The target was UPF0145 protein CTC_01500, with this sequence: MILSNLSYIDNKELETINIVEGVCVFSKNVGKDIMASFKNVVGGEIKSYSEMVRDVKDTAVKKMVEEAKNLGADAVINIRYAMTSMSQGSTLAVIVSGTAVKVKGE

The starting binder was a nanobody, numbered sequentially along its chain: QVQLVESGGGLVQPGGRLRLSCAASGFTEDIIAMQWYRQSPGTERELVAAILISGGRTDYGDSVKGRFTISRDNAKTTVYLEMNSLKPEDTATYYCSAGTYQRKYWGRGTQVTVSS

All structures and outcomes below are computed predictions, and none was tested by experiment.

The first variant carried the swap Y101R in the binder's CDR3 loop. What the tyrosine touched was unknown, because the starting binder could not be placed reliably on the target. The sequence containing Y101R was predicted to bind more tightly and became the reference, the design to beat and build on. R101 lay against target C24 and T59, hydrogen-bonded to T59 and formed a salt bridge with D55, while its backbone paired with that of S27. A long, positive side chain reaching an acidic residue probably helped settle the loop.

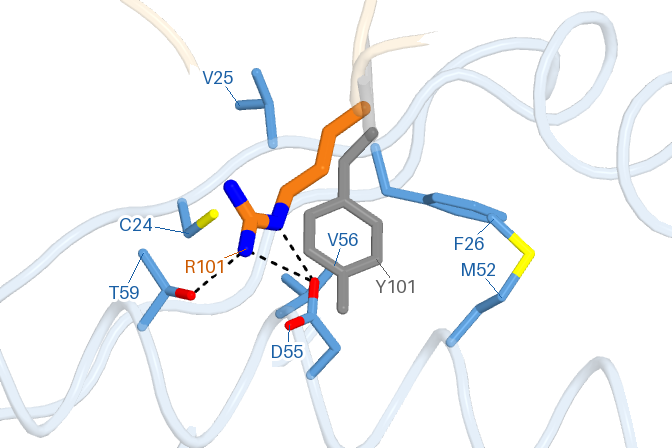
Y101R is shown with the old side chain gray, the new one orange, and target residues including C24, D55 and T59 blue. In every panel, a dashed line is a polar contact in that particular model; the discussion ignores those that don't recur across predictions.

Next came R57F in CDR2, where the arginine rested on target F38 and V41 and hydrogen-bonded to the backbone of N40. With R57F in place, predicted binding was far weaker than for the reference, and the swap was dropped. The variant had no dependable placement from which to read contacts. Losing the hydrogen bond may have been more than this version of the interface could bear.

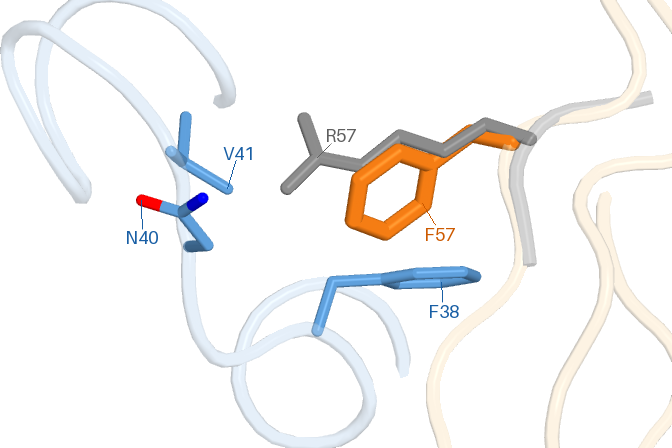
R57F is shown near target F38, N40 and V41, with the variant laid onto the earlier design's pose.

R57F was then combined with I32V in CDR1 and G99V in CDR3. In the reference, R57 held the contacts just described, I32 leaned on target I34, and G99 only grazed target V30 and I34. After these swaps, the binder was expected to bind far tighter, and it became the reference. F57 nestled against target F38, V41, G44 and K47, V32 met target F26 and I34, and V99 pressed on target V30 and I34. Binder Q35 gained a hydrogen bond to target D33 and binder L52 reached target S48 and E51, though binder Q102 lost its packing against target V25. Since R57F alone had hurt, one or both valines evidently mattered, perhaps by filling out the hydrophobic contact enough to seat the ring.

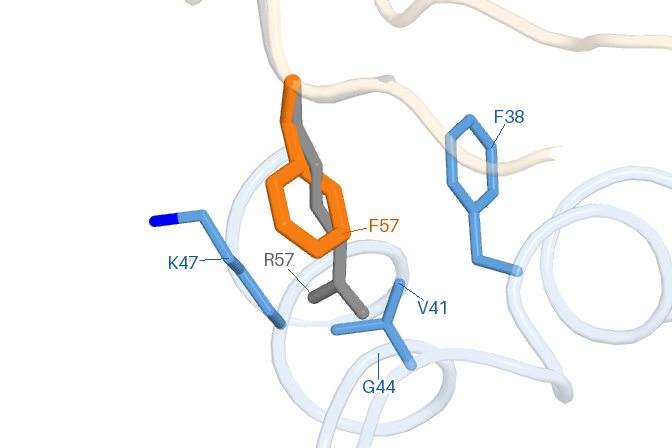
R57F is shown with target F38, V41, G44 and K47, with the old binder laid onto the new pose.

The next variant combined S54N, D59F and R103H. Binder S54 had no steady partner and R103 brushed target V30, whereas D59 lay against target F38, N40 and V41 and hydrogen-bonded to the backbone of the K39–V41 loop. This sequence was predicted to bind far more loosely and was set aside. F59 touched target S37, F38 and V41 without those bonds, and binder Y60 lost its backbone bond to target N40. Binder V32 and A50 also lost packing, while N54 and H103 made only glancing contact. Releasing the target loop was the likeliest cause, although D59F was not tried alone.

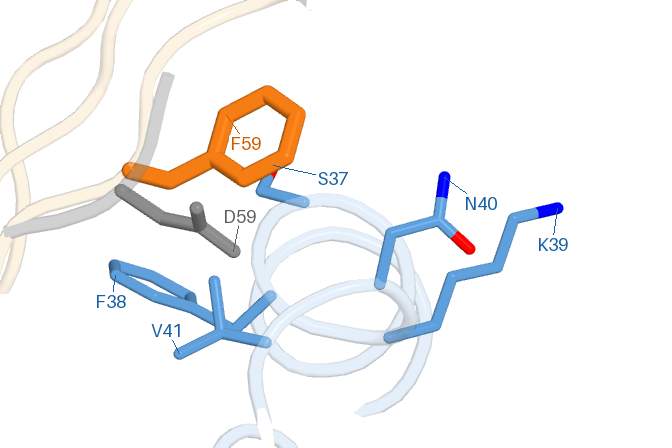
D59F is shown beside target residues S37 through V41.

R101P replaced the arginine that touched target C24, F26 and T59 and paired with D55. With R101P in place, modelled binding was weaker than for the reference, so the arginine stayed. Proline kept the backbone bond to target S27 and sat against F26 and V56, but gave up the salt bridge and the hydrogen bond to T59. Gains nearby, including a salt bridge from binder D30 to target K62, apparently did not make up the difference.

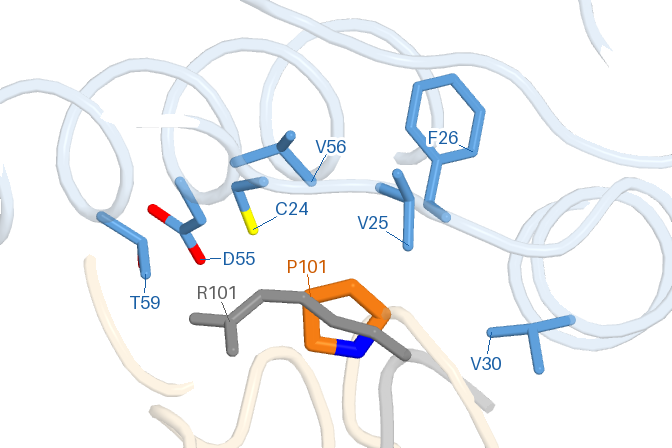
R101P is shown with target residues including F26, D55, V56 and T59.

L52M changed a CDR2 leucine that contacted target F38, S48 and E51. After L52M, the binder was expected to bind much as before, and the reference was unchanged. Methionine kept those partners and also reached target I34, so one hydrophobic side chain seemed simply to stand in for another.

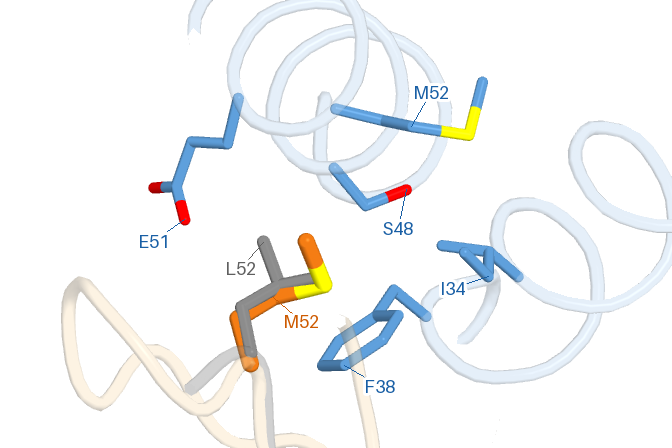
L52M is shown among target I34, F38, S48, E51 and M52.

R101S and Q102N came together, replacing the arginine paired with target D55 and a glutamine hydrogen-bonded to the backbone of target V25. The sequence containing both was predicted to bind far more loosely and was discarded. It could not be positioned with confidence. Serine offers neither arginine's reach and charge nor proline's rigid, nonpolar ring, but the shorter side chain at 102 may have shared the blame.

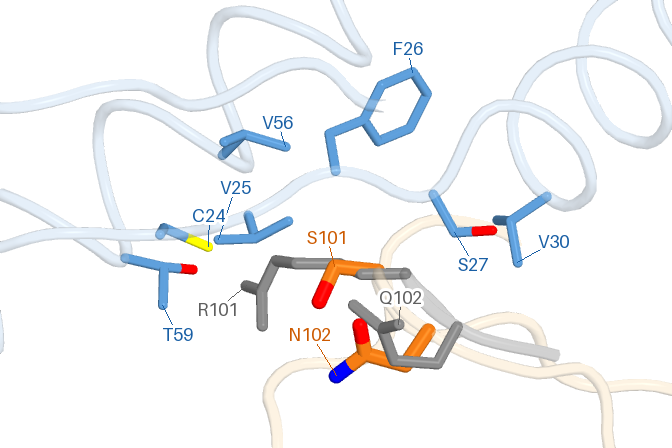
R101S and Q102N are shown near target residues including V25, F26, S27 and T59.

Another variant paired V32I with R101N. V32 had touched target F26 and I34, and R101 had spanned target C24, F26, D55 and T59. With these swaps in place, computed binding was far weaker than for the reference, and neither was kept. I32 contacted target I34 and M52, while N101 bonded only to the backbone of target V25 and S27, and binder Q102 lost its bond to V25. Giving up the salt bridge with no packing in return plausibly hurt, though the swaps' effects could not be separated.

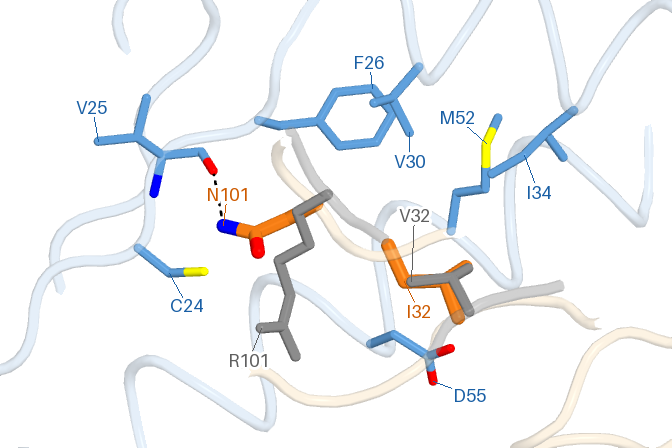
R101N and V32I are shown with target residues including V25, F26, I34, M52 and D55.

L52M and R101P were then made together, replacing the leucine on target F38, S48 and E51 and the arginine bridging to target D55. After both swaps, the binder was expected to bind tighter, and it became the reference. P101 again met target F26 and V56 and kept its backbone bond to S27. Binder M52 now reached the target's own M52 as well as I34, F38, S48 and E51. Hydrogen bonds also appeared from binder D30 to target T59 and from binder S54 to target D55. A neutral swap and a harmful one had thus helped in combination, perhaps because proline let the binder settle where methionine fitted more fully.

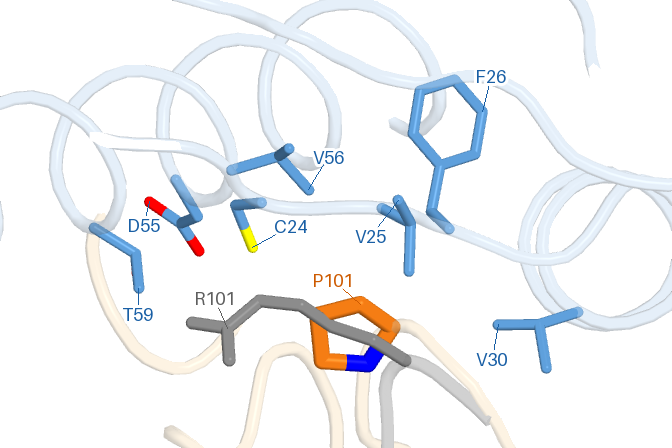
R101P is shown against target residues including C24, F26, D55 and V56.

T100L altered a CDR3 threonine that only skimmed target V30. The sequence containing T100L was predicted to bind about as tightly as the reference and was not adopted. Leucine hardly engaged V30 either. A new salt bridge from binder E29 to target K63 may have offset lost contacts at binder D30 and V99.

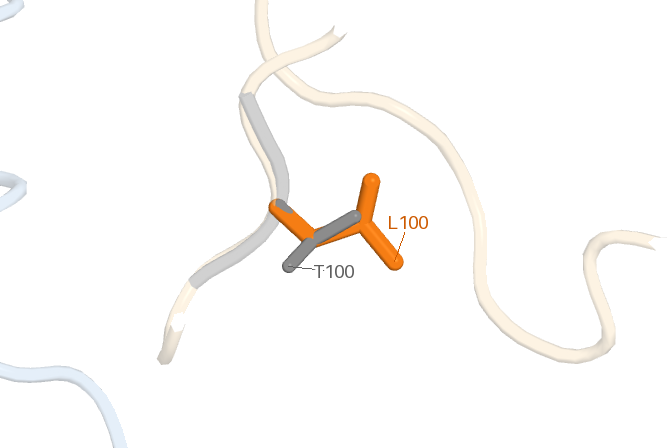
T100L is shown with no target residue close enough to be drawn.

Q35H and Q102I followed. Binder Q35 had hydrogen-bonded to target D33 and S37, while Q102 now lightly touched target V25, S27 and V30. With both in place, predicted binding was far weaker than for the reference, which was retained. No reliable arrangement emerged to explain this. Disrupting the bonds of Q35 was a reasonable suspect, but both variants that changed Q102 had lost their placement, so that position could not be cleared.

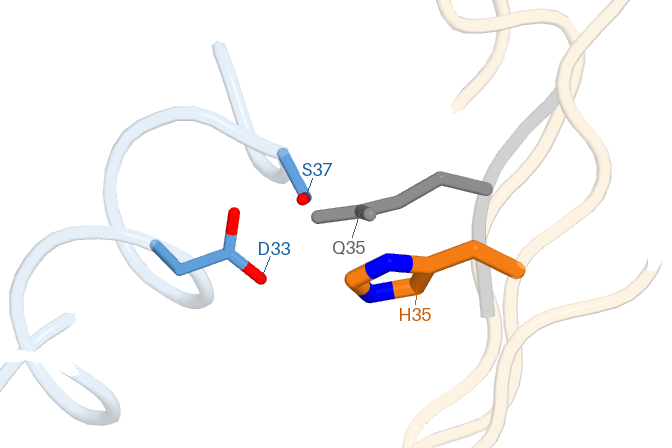
Q35H is shown beside target D33 and S37.

D59Y, on its own, replaced the aspartate that bonded to the backbone of target K39, N40 and V41. After D59Y, the binder was expected to bind far more loosely, so D59 stayed. Tyrosine still touched target F38 and V41, but the loop hydrogen bonds vanished, including the one from binder Y60. A small carboxylate can accept bonds from neighbouring backbone NH groups, a job that an aromatic side chain apparently could not take over.

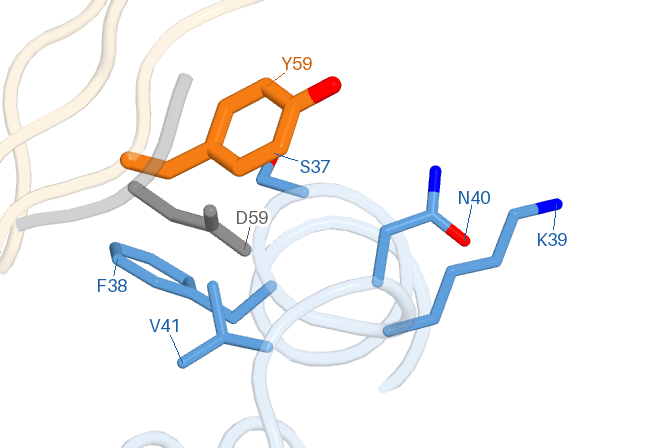
D59Y is shown with target S37, F38, K39, N40 and V41.

Next door, T58S trimmed a threonine in marginal contact with target F38 and V41. The sequence containing T58S was predicted to bind with essentially unchanged tightness, and the reference stood. Serine made the same faint contacts, suggesting that the missing methyl group had contributed little.

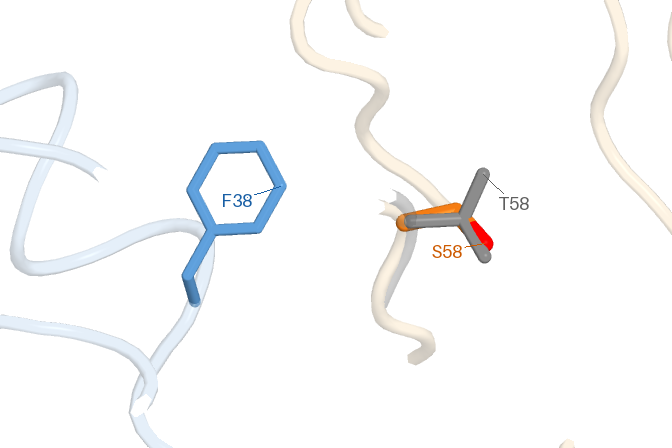
T58S is shown near target F38.

Q35N, G55E and F57L were tried together. Binder Q35 had bonded to target D33 and S37, G55 had grazed target E51, and F57 had covered target F38, V41, G44 and K47. With these swaps in place, modelled binding was far weaker than for the reference, and none was carried forward. The shorter N35 scarcely reached its partners. E55 formed a salt bridge with target K47 but sat near the like charge of E51, and L57 shifted to target V41, E45 and I46. Lost hydrogen bonds, repulsion and altered packing could each have contributed.

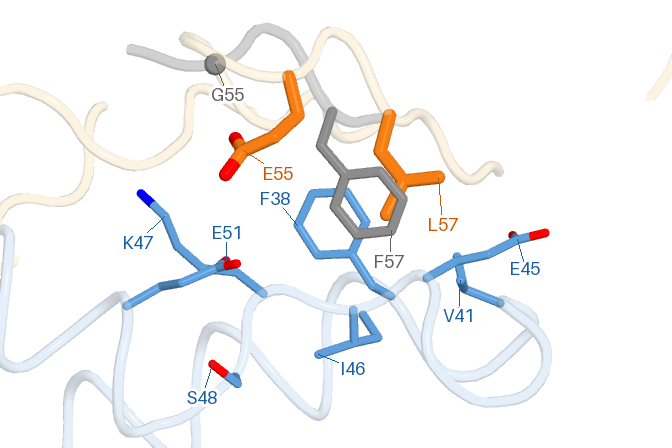
F57L and G55E are shown with target residues including F38, V41, K47 and E51.

D59S and K104N replaced the aspartate on the target's K39–V41 loop and a CDR3 lysine salt-bridged to target D33. After these swaps, the binder was expected to bind far more loosely, and both were dropped. S59 touched target F38 and bonded to the backbone of S37 in place of the loop, while N104 kept only a hydrogen bond to D33. Binder Y60 again lost its bond to target N40. This resembled the other replacements of D59, although the missing salt bridge may have added to the loss.

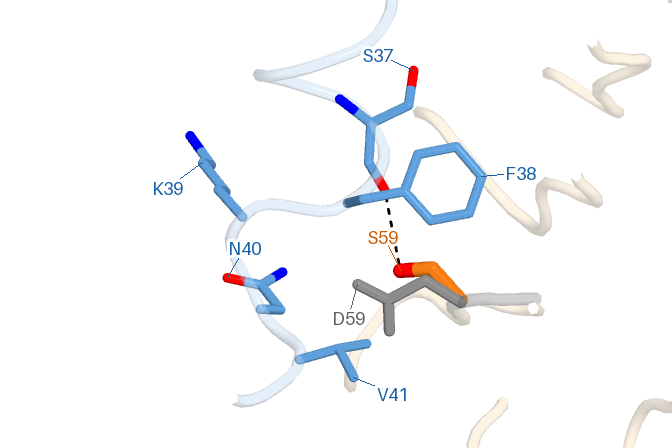
D59S is shown alongside target residues S37 through V41.

R103M changed a CDR3 arginine that just brushed target V30. The sequence containing R103M was predicted to bind about as tightly as the reference and was not kept. Methionine was equally peripheral, so the charge here seemed to matter little.

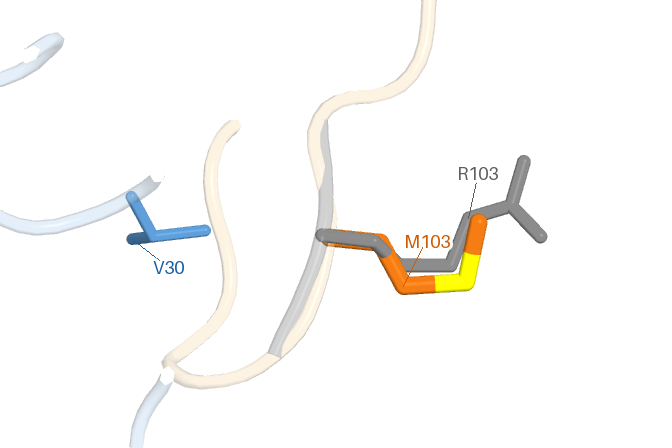
R103M is shown near target V30.

The best design overall carried I32V, L52M, R57F, G99V and Y101P. It had a confidently modelled interface and was predicted to bind far more tightly than the start. Its sequence was: QVQLVESGGGLVQPGGRLRLSCAASGFTEDIVAMQWYRQSPGTERELVAAIMISGGFTDYGDSVKGRFTISRDNAKTTVYLEMNSLKPEDTATYYCSAVTPQRKYWGRGTQVTVSS

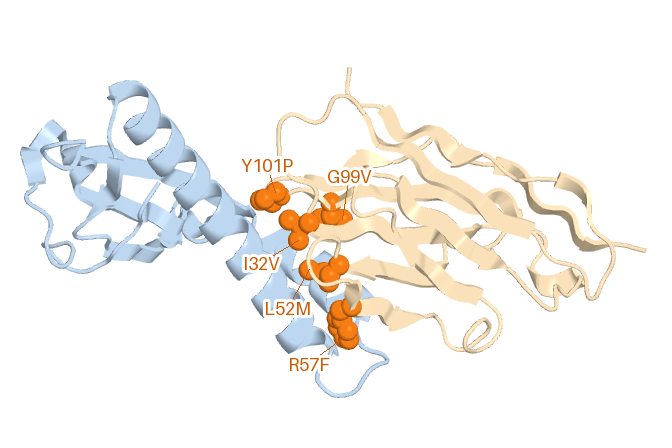
The whole final complex is shown with the target pale blue, the binder pale orange, and side chains that differ from the start as orange spheres.

The predictions favored a binder that covered the target's hydrophobic residues with nonpolar side chains: V32 and V99 around target I34, F57 on target F38 and V41, M52 between target I34, F38 and M52, and P101 on target F26 and V56. These choices depended on one another. F57 was accepted only alongside the valines, and proline surpassed arginine at 101 only with methionine at 52.

They also favored keeping specific polar contacts. The clearest was the small, acidic D59 against the target's K39–V41 backbone. The long amide of Q35 and the positive charge of K104, both at target D33, were supported only by variants with several swaps, and the backbone bond from position 101 to target S27 persisted through each improvement. Binder positions 58, 100 and 103 tolerated the single swaps tried but gained nothing. The predictions argued against an aromatic residue at 59 and, less certainly, against serine there, short polar residues at 101, an acid at 55 beside target E51, and replacing Q35, Q102 or K104.